Interviewer: What is the target?

Designer: A phage head-tail connector protein from Mycoplasma, possibly just one domain of it. The binder is a nanobody of 125 residues.

Interviewer: These are the starting sequences, each numbered sequentially rather than by an antibody scheme.

Target: MEYGILQPLPPNILGEWLETLKTRLAISGNYQDEILVEYIAIAHRNIWTQYYNLELDEHNIVPAENEWAYDFVTKQGTLHLAALYFSNPTETTETKNTIVDQRMLYKILGNRVFYG

Starting nanobody: QVQLVESGGGLVQTGGSLRLSCAASGRTDSIKIIGWFRQAPGKEREFVSSIFWSASYGFYANSVKGRFTISRDNAKNTVYLQMNSLKAEDTAVYYCAASKSYSGNLESVDDVDYWGQGTQVTVSS

Computed backbone of the complex, before any changes:
Amino acid sequence: MEYGILQPLPPNILGEWLETLKTRLAISGNYQDEILVEYIAIAHRNIWTQYYNLELDEHNIVPAENEWAYDFVTKQGTLHLAALYFSNPTETTETKNTIVDQRMLYKILGNRVFYG
Amino acid sequence: QVQLVESGGGLVQTGGSLRLSCAASGRTDSIKIIGWFRQAPGKEREFVSSIFWSASYGFYANSVKGRFTISRDNAKNTVYLQMNSLKAEDTAVYYCAASKSYSGNLESVDDVDYWGQGTQVTVSS
Repeated sequence: MEYGILQPLPPNILGEWLETLKTRLAISGNYQDEILVEYIAIAHRNIWTQYYNLELDEHNIVPAENEWAYDFVTKQGTLHLAALYFSNPTETTETKNTIVDQRMLYKILGNRVFYG
Repeated sequence: QVQLVESGGGLVQTGGSLRLSCAASGRTDSIKIIGWFRQAPGKEREFVSSIFWSASYGFYANSVKGRFTISRDNAKNTVYLQMNSLKAEDTAVYYCAASKSYSGNLESVDDVDYWGQGTQVTVSS
């Protein structure tokens, strides 16, 4: 069984979120855009799978039609997580990131759980 | 002011491939999203594909998904459209297009701030 790639964020959403993230990180210019776009995409998927409890299947798709897909809460959670990835590009500290993610993200996400 | 210059058009058989190039010059730092529209005779210009100027994130019209690939070369300020499995319905003038904003996804002619002059693609059987 082969899992598909997560549905990409719509370009206007991703572009807006990229600019917001750069402002939060005090980044000027566009030299970091490639990695920031990747972090936003990974973070968005992880909000759904790790905090909204989306079960991955062979389609591996965030439900783009869901009211939470690109709403303000999901945006804030995604950008918070993406900022953490950018600031901590660690390859070895999975436990630390998990603890920080749980505490901070529960305050942002409000215990949302997706039931299909 | 941004200038966009297309190249790579031509005549090709159905099932064949072409690669279009769009070289940008001028104030290219103002570009957020860049891509391609096309116009067949007697039809409106229609969106084909777009990509972020500063990141490898591409977007495609449903009619070309899986056949066309957009890419960029930052060192040359150039965007490419690799067109594979060409069909007669792909015959059109292809225009490079760019926007200073992400807000329209560059999907409508109204989103375009800069146009190229166009390059002809003709697909024959």

Where is the site?

Designer: It spans the target's loop around L9 and P10, a helical stretch from P11 to E19, and a second patch with N30, D33, E34 and V37. Target P11, L14 and V37 offer nonpolar surface, bordered by acidic side chains. The nanobody meets it mainly with CDR2, helped by CDR3. Every structure and outcome here is computed, and no binding has been measured.

Interviewer: What happens in the first trial, F52E + F59L, both in the binder's CDR2?

Designer: The pair is predicted to destabilize the complex greatly, leaving no reliable binding mode. Binder F52 normally covers target P11, L14, G15 and V37, while F59 rests against P11. Burying a charge on that nonpolar patch is probably costly, though the two substitutions aren't separated.

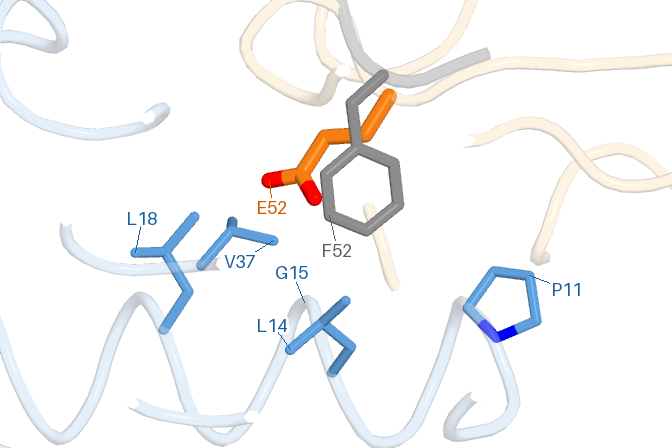
F52E overlaid on the earlier pose near target P11, L14, G15 and V37, with the old side chain gray, the new one orange and target residues blue. In every panel, a dashed line is a polar contact in that particular model; the text goes by what most predictions agree on, which may be fewer bonds.

Interviewer: And A55H, in the same loop?

Designer: It is predicted to destabilize the complex severely. The methyl group of binder A55 sits against target D33 and V37, and with histidine the model finds no convincing placement. I infer that the ring is too bulky for that spot.

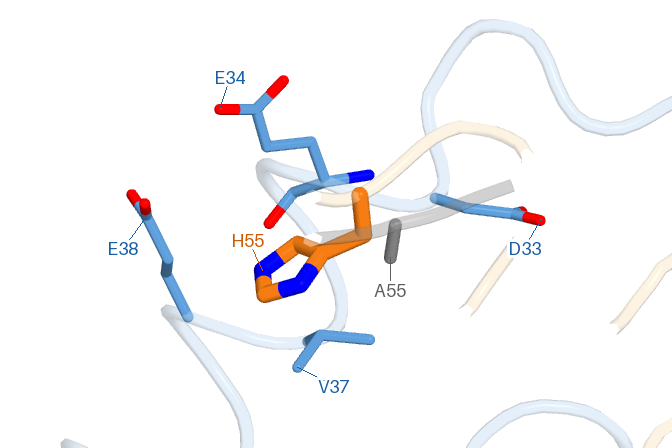
A55H with target D33, E34, V37 and E38.

Interviewer: What about A55V + N105V, which also involves CDR3?

Designer: Predicted stability is about unchanged, so the starting design remains the running best. Binder V55 adds contact with target E34, while F52 loses touch with V37. Binder V105 still lies against target P11 and N12 but cannot make asparagine's hydrogen bonds to N12. Either both valines are tolerated or their effects offset.

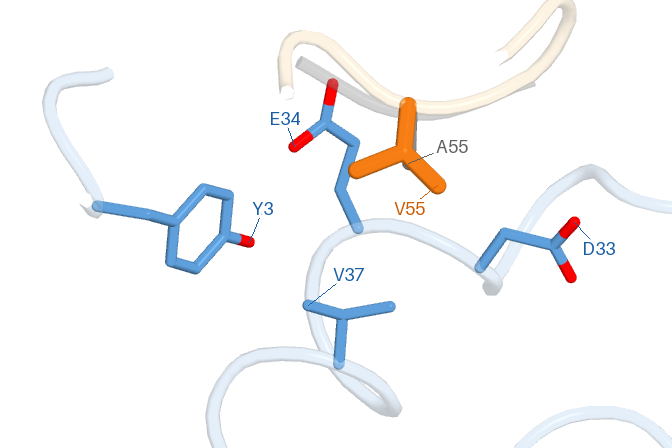
A55V with target Y3, D33, E34 and V37.

Interviewer: How does S56Y in CDR2 fare?

Designer: This one is predicted to destabilize the complex. Binder S56 hydrogen-bonds to target E34 through both backbone and side chain, and tyrosine keeps only the backbone bond. Its hydroxyl presumably sits too far out to replace serine's.

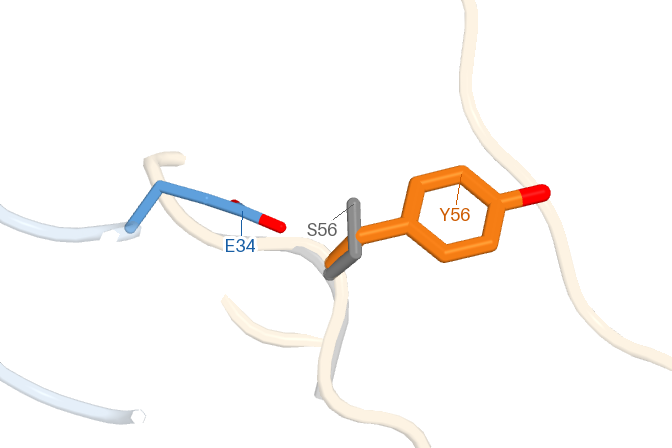
S56Y beside target E34.

Interviewer: Back at position 55, what does A55P do?

Designer: The prediction is a large destabilization, with no trustworthy pose to preserve alanine's contacts with target D33 and V37. Proline restricts the backbone and removes its amide hydrogen, which may distort this turn of CDR2.

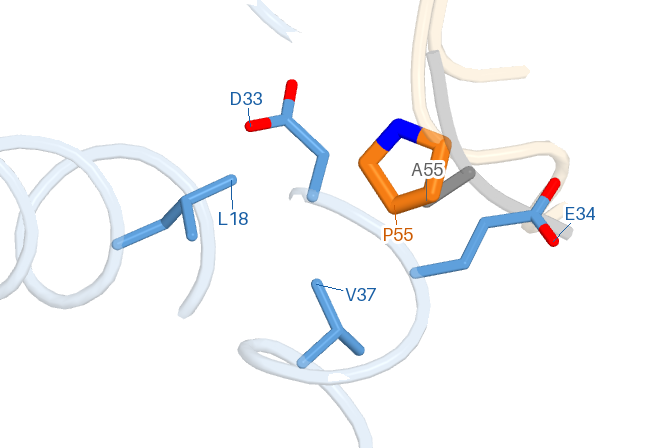
A55P with target L18, D33, E34 and V37.

Interviewer: And Y102M + N105V, both in CDR3?

Designer: Together they are predicted to destabilize the complex heavily, and the binder's placement becomes uncertain. Binder Y102 had lain across target G15 and E19, and N105 had bonded to N12. Since N105V was tolerated alongside A55V, suspicion falls on losing the ring, which suits the flat surface a glycine leaves on a helix. Y102M isn't tested alone, however.

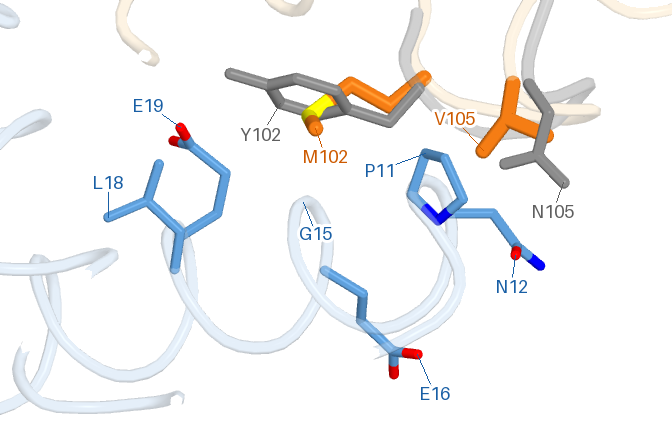
Y102M + N105V overlaid on the earlier pose near target P11, N12, G15 and E19.

Interviewer: What comes of F52Y?

Designer: It is predicted to destabilize the complex sharply, with no dependable pose. The only addition is a hydroxyl on the ring that covers target P11, L14, G15 and V37. A buried hydroxyl needs room and a hydrogen-bond partner, which this version of the interface may not readily provide.

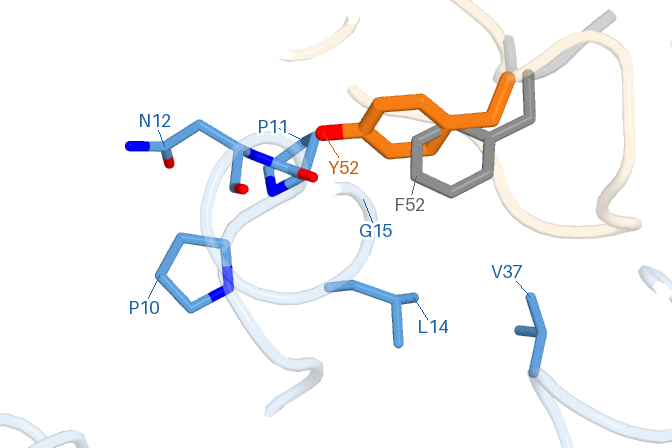
F52Y overlaid on the earlier pose near target P11, L14, G15 and V37.

Interviewer: And N105G in CDR3?

Designer: That is predicted to stabilize the complex, and it becomes the running best. Binder G105 only grazes target P11 and N12, giving up asparagine's hydrogen bonds to the backbone and side chain of N12. The contacts don't explain the gain. Perhaps glycine lets the loop adopt a less strained shape.

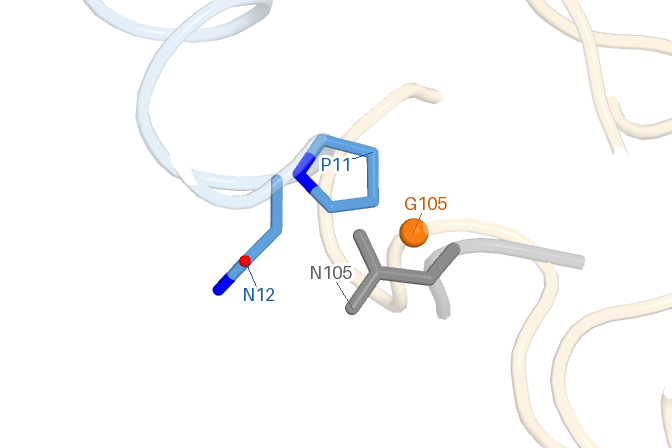
N105G with target P11 and N12.

Interviewer: With G105 carried forward, what about F52Y + S56P?

Designer: Relative to the new running best, the pair is predicted to destabilize the complex. Binder Y52 does find a place here, touching target P11, L14 and V37 and hydrogen-bonding to the backbone at P11 and G15, so tyrosine can fit in some settings. But binder P56 merely leans on target E34, lacking the amide hydrogen for the earlier backbone bond, and A55 loses contact with D33. That weakened edge may outweigh the new bonds, though neither substitution is isolated on this background.

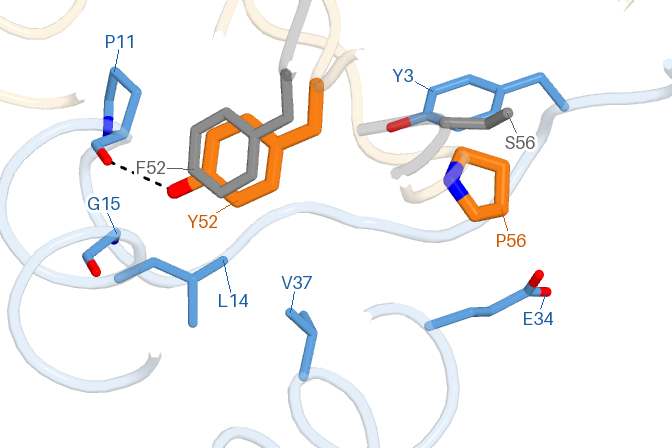
F52Y + S56P with target P11, L14, G15, E34 and V37.

Interviewer: What does Y57V + F59Y do in CDR2?

Designer: It is predicted to stabilize the complex and takes over as the running best. Binder Y57 had touched target P8, L14 and V37 and hydrogen-bonded to the backbone of L9. Valine keeps the L14 and V37 contacts, while Y59 now supplies the L9 bond and lies against P10 and P11. Binder S56 also regains a bond to E34 that was missing in the G105 design, although F52 loses V37. The pair seems to redistribute the packing and bonding, so neither gets sole credit.

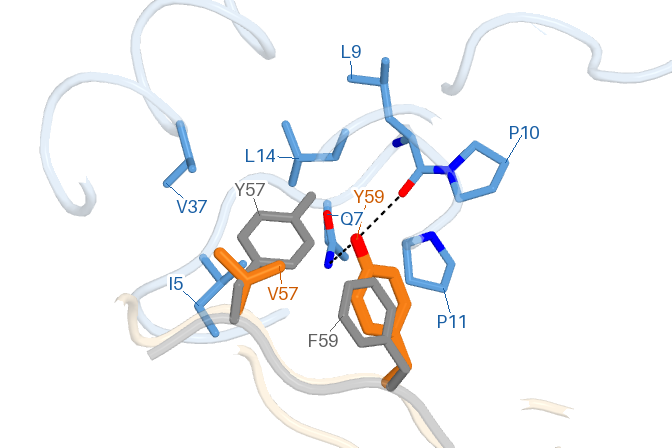
Y57V + F59Y with target L9, P10, P11, L14 and V37.

Interviewer: Building on that design, how does V57S fare?

Designer: A large destabilization is predicted, and the model no longer settles on a pose. Binder V57 covers target L14 and V37. Serine is smaller and polar, so it probably leaves those hydrophobic side chains poorly covered.

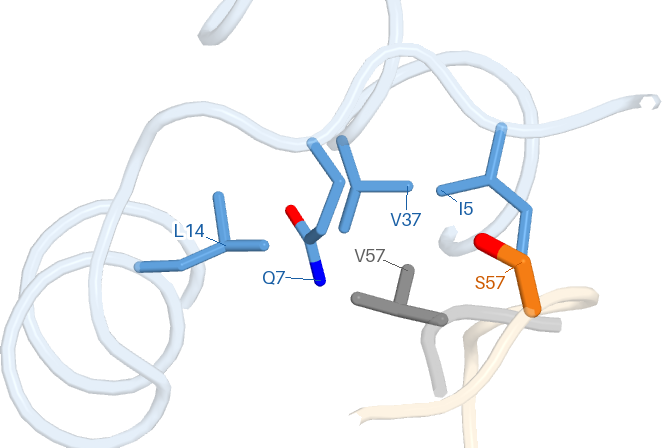
V57S overlaid on the earlier pose near target L14 and V37.

Interviewer: And I33L, over in CDR1?

Designer: It is predicted to leave stability essentially as it is, and isn't kept. Leucine makes fuller contact with target P11, which isoleucine only brushes. Meanwhile binder K32 loses its salt bridge to target E19, and binder E107 loses contact with P11. The gain and losses may cancel.

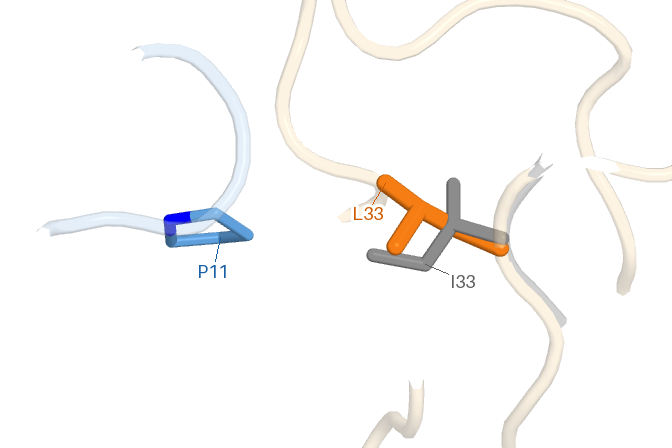
I33L beside target P11.

Interviewer: What about Y59H + G104N, in CDR2 and CDR3?

Designer: They are predicted to destabilize the complex substantially. Binder H59 retains target P11 but loses P10 and the bond to the L9 backbone. Binder N104, like the glycine, hardly reaches target N12. The pose shifts, and binder E107 leaves P11. Histidine may be too short to bond as tyrosine does, but replacing the glycine could also reshape CDR3.

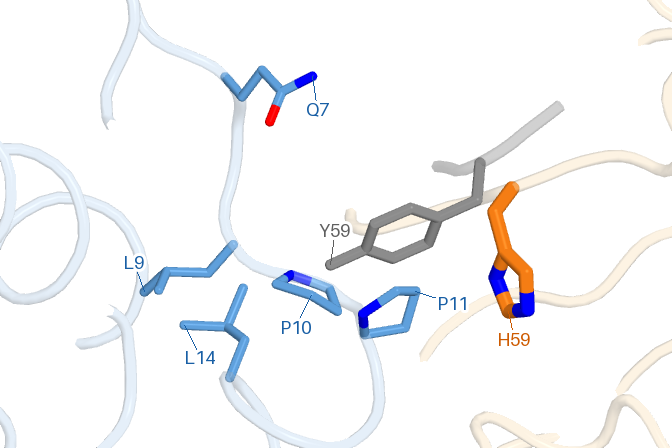
Y59H with target L9, P10, P11 and L14.

Interviewer: How about F52I + Y102E?

Designer: The combination is predicted to destabilize the complex drastically, with no credible pose. It removes the rings covering target P11, L14 and G15 from one side and G15 and E19 from the other. The new glutamate may also be repelled by target E19, but I can't apportion the effect.

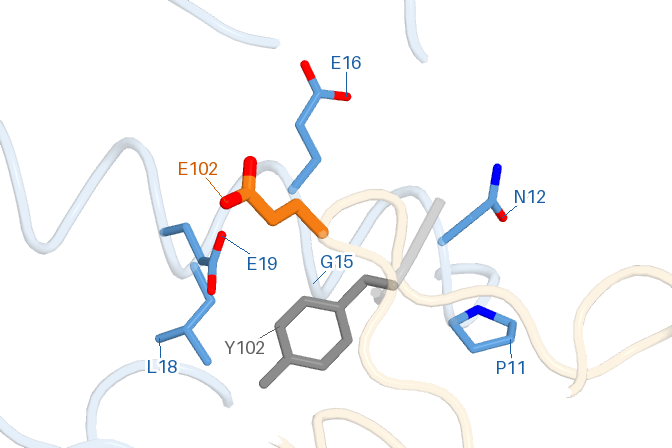
Y102E overlaid on the earlier pose near target G15, E16 and E19.

Interviewer: And I33V + G104P, in CDR1 and CDR3?

Designer: That pair is predicted to destabilize the complex greatly, leaving the binding mode unresolved. Binder I33 and G104 make only glancing contact with target P11 and N12 respectively, so lost contacts explain little. Proline may forbid a loop shape that glycine allows, though the valine could contribute.

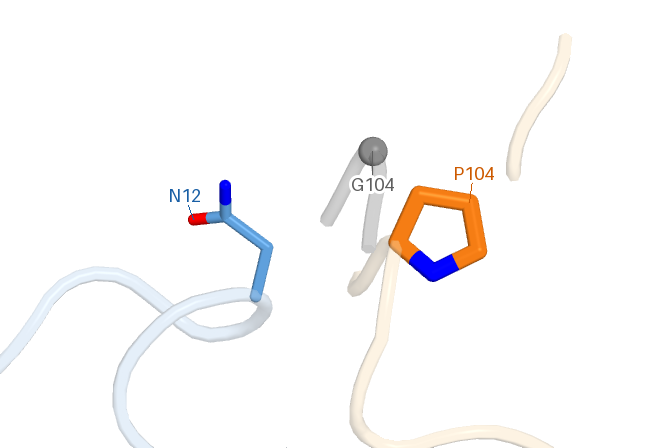
G104P beside target N12.

Interviewer: Which design comes out best overall?

Designer: The one carrying Y57V + F59Y + N105G. These are predicted to stabilize the complex greatly relative to the start, and the interface is modelled with confidence.

Final nanobody: QVQLVESGGGLVQTGGSLRLSCAASGRTDSIKIIGWFRQAPGKEREFVSSIFWSASVGYYANSVKGRFTISRDNAKNTVYLQMNSLKAEDTAVYYCAASKSYSGGLESVDDVDYWGQGTQVTVSS

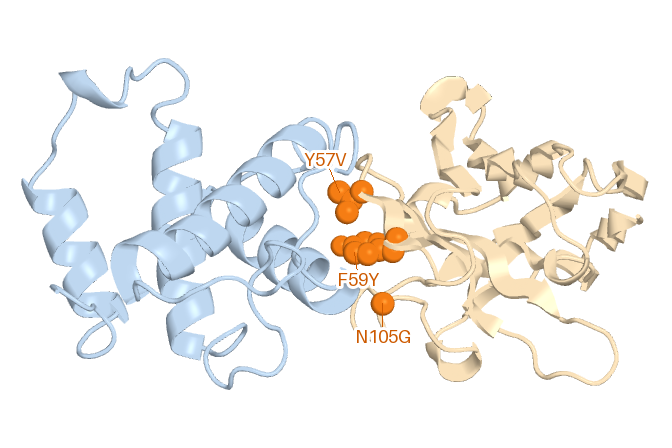
The whole final complex, with the target pale blue, the binder pale orange and side chains that differ from the start as orange spheres.

Interviewer: So what does this target want from a binder?

Designer: The predictions favor nonpolar cover over target P11, L14, G15 and V37, supplied by phenylalanine at binder position 52 and valine at 57, with tyrosine at 59 reaching the L9 backbone. At the acidic edge they favor a small residue at 55, flanked by serines at 54 and 56 that hydrogen-bond to target D33 and E34. Binder Y102 covers target G15 and E19, K32 pairs with E19, and E107 rests against P11. Glycine is favored at 105 and, less certainly, at 104.

They argue against histidine or proline at 55, tyrosine at 52 or 56, and serine at 57. From paired substitutions only, they also caution against acidic residues at 52 or 102, losing either of those rings, and proline at 56 or 104.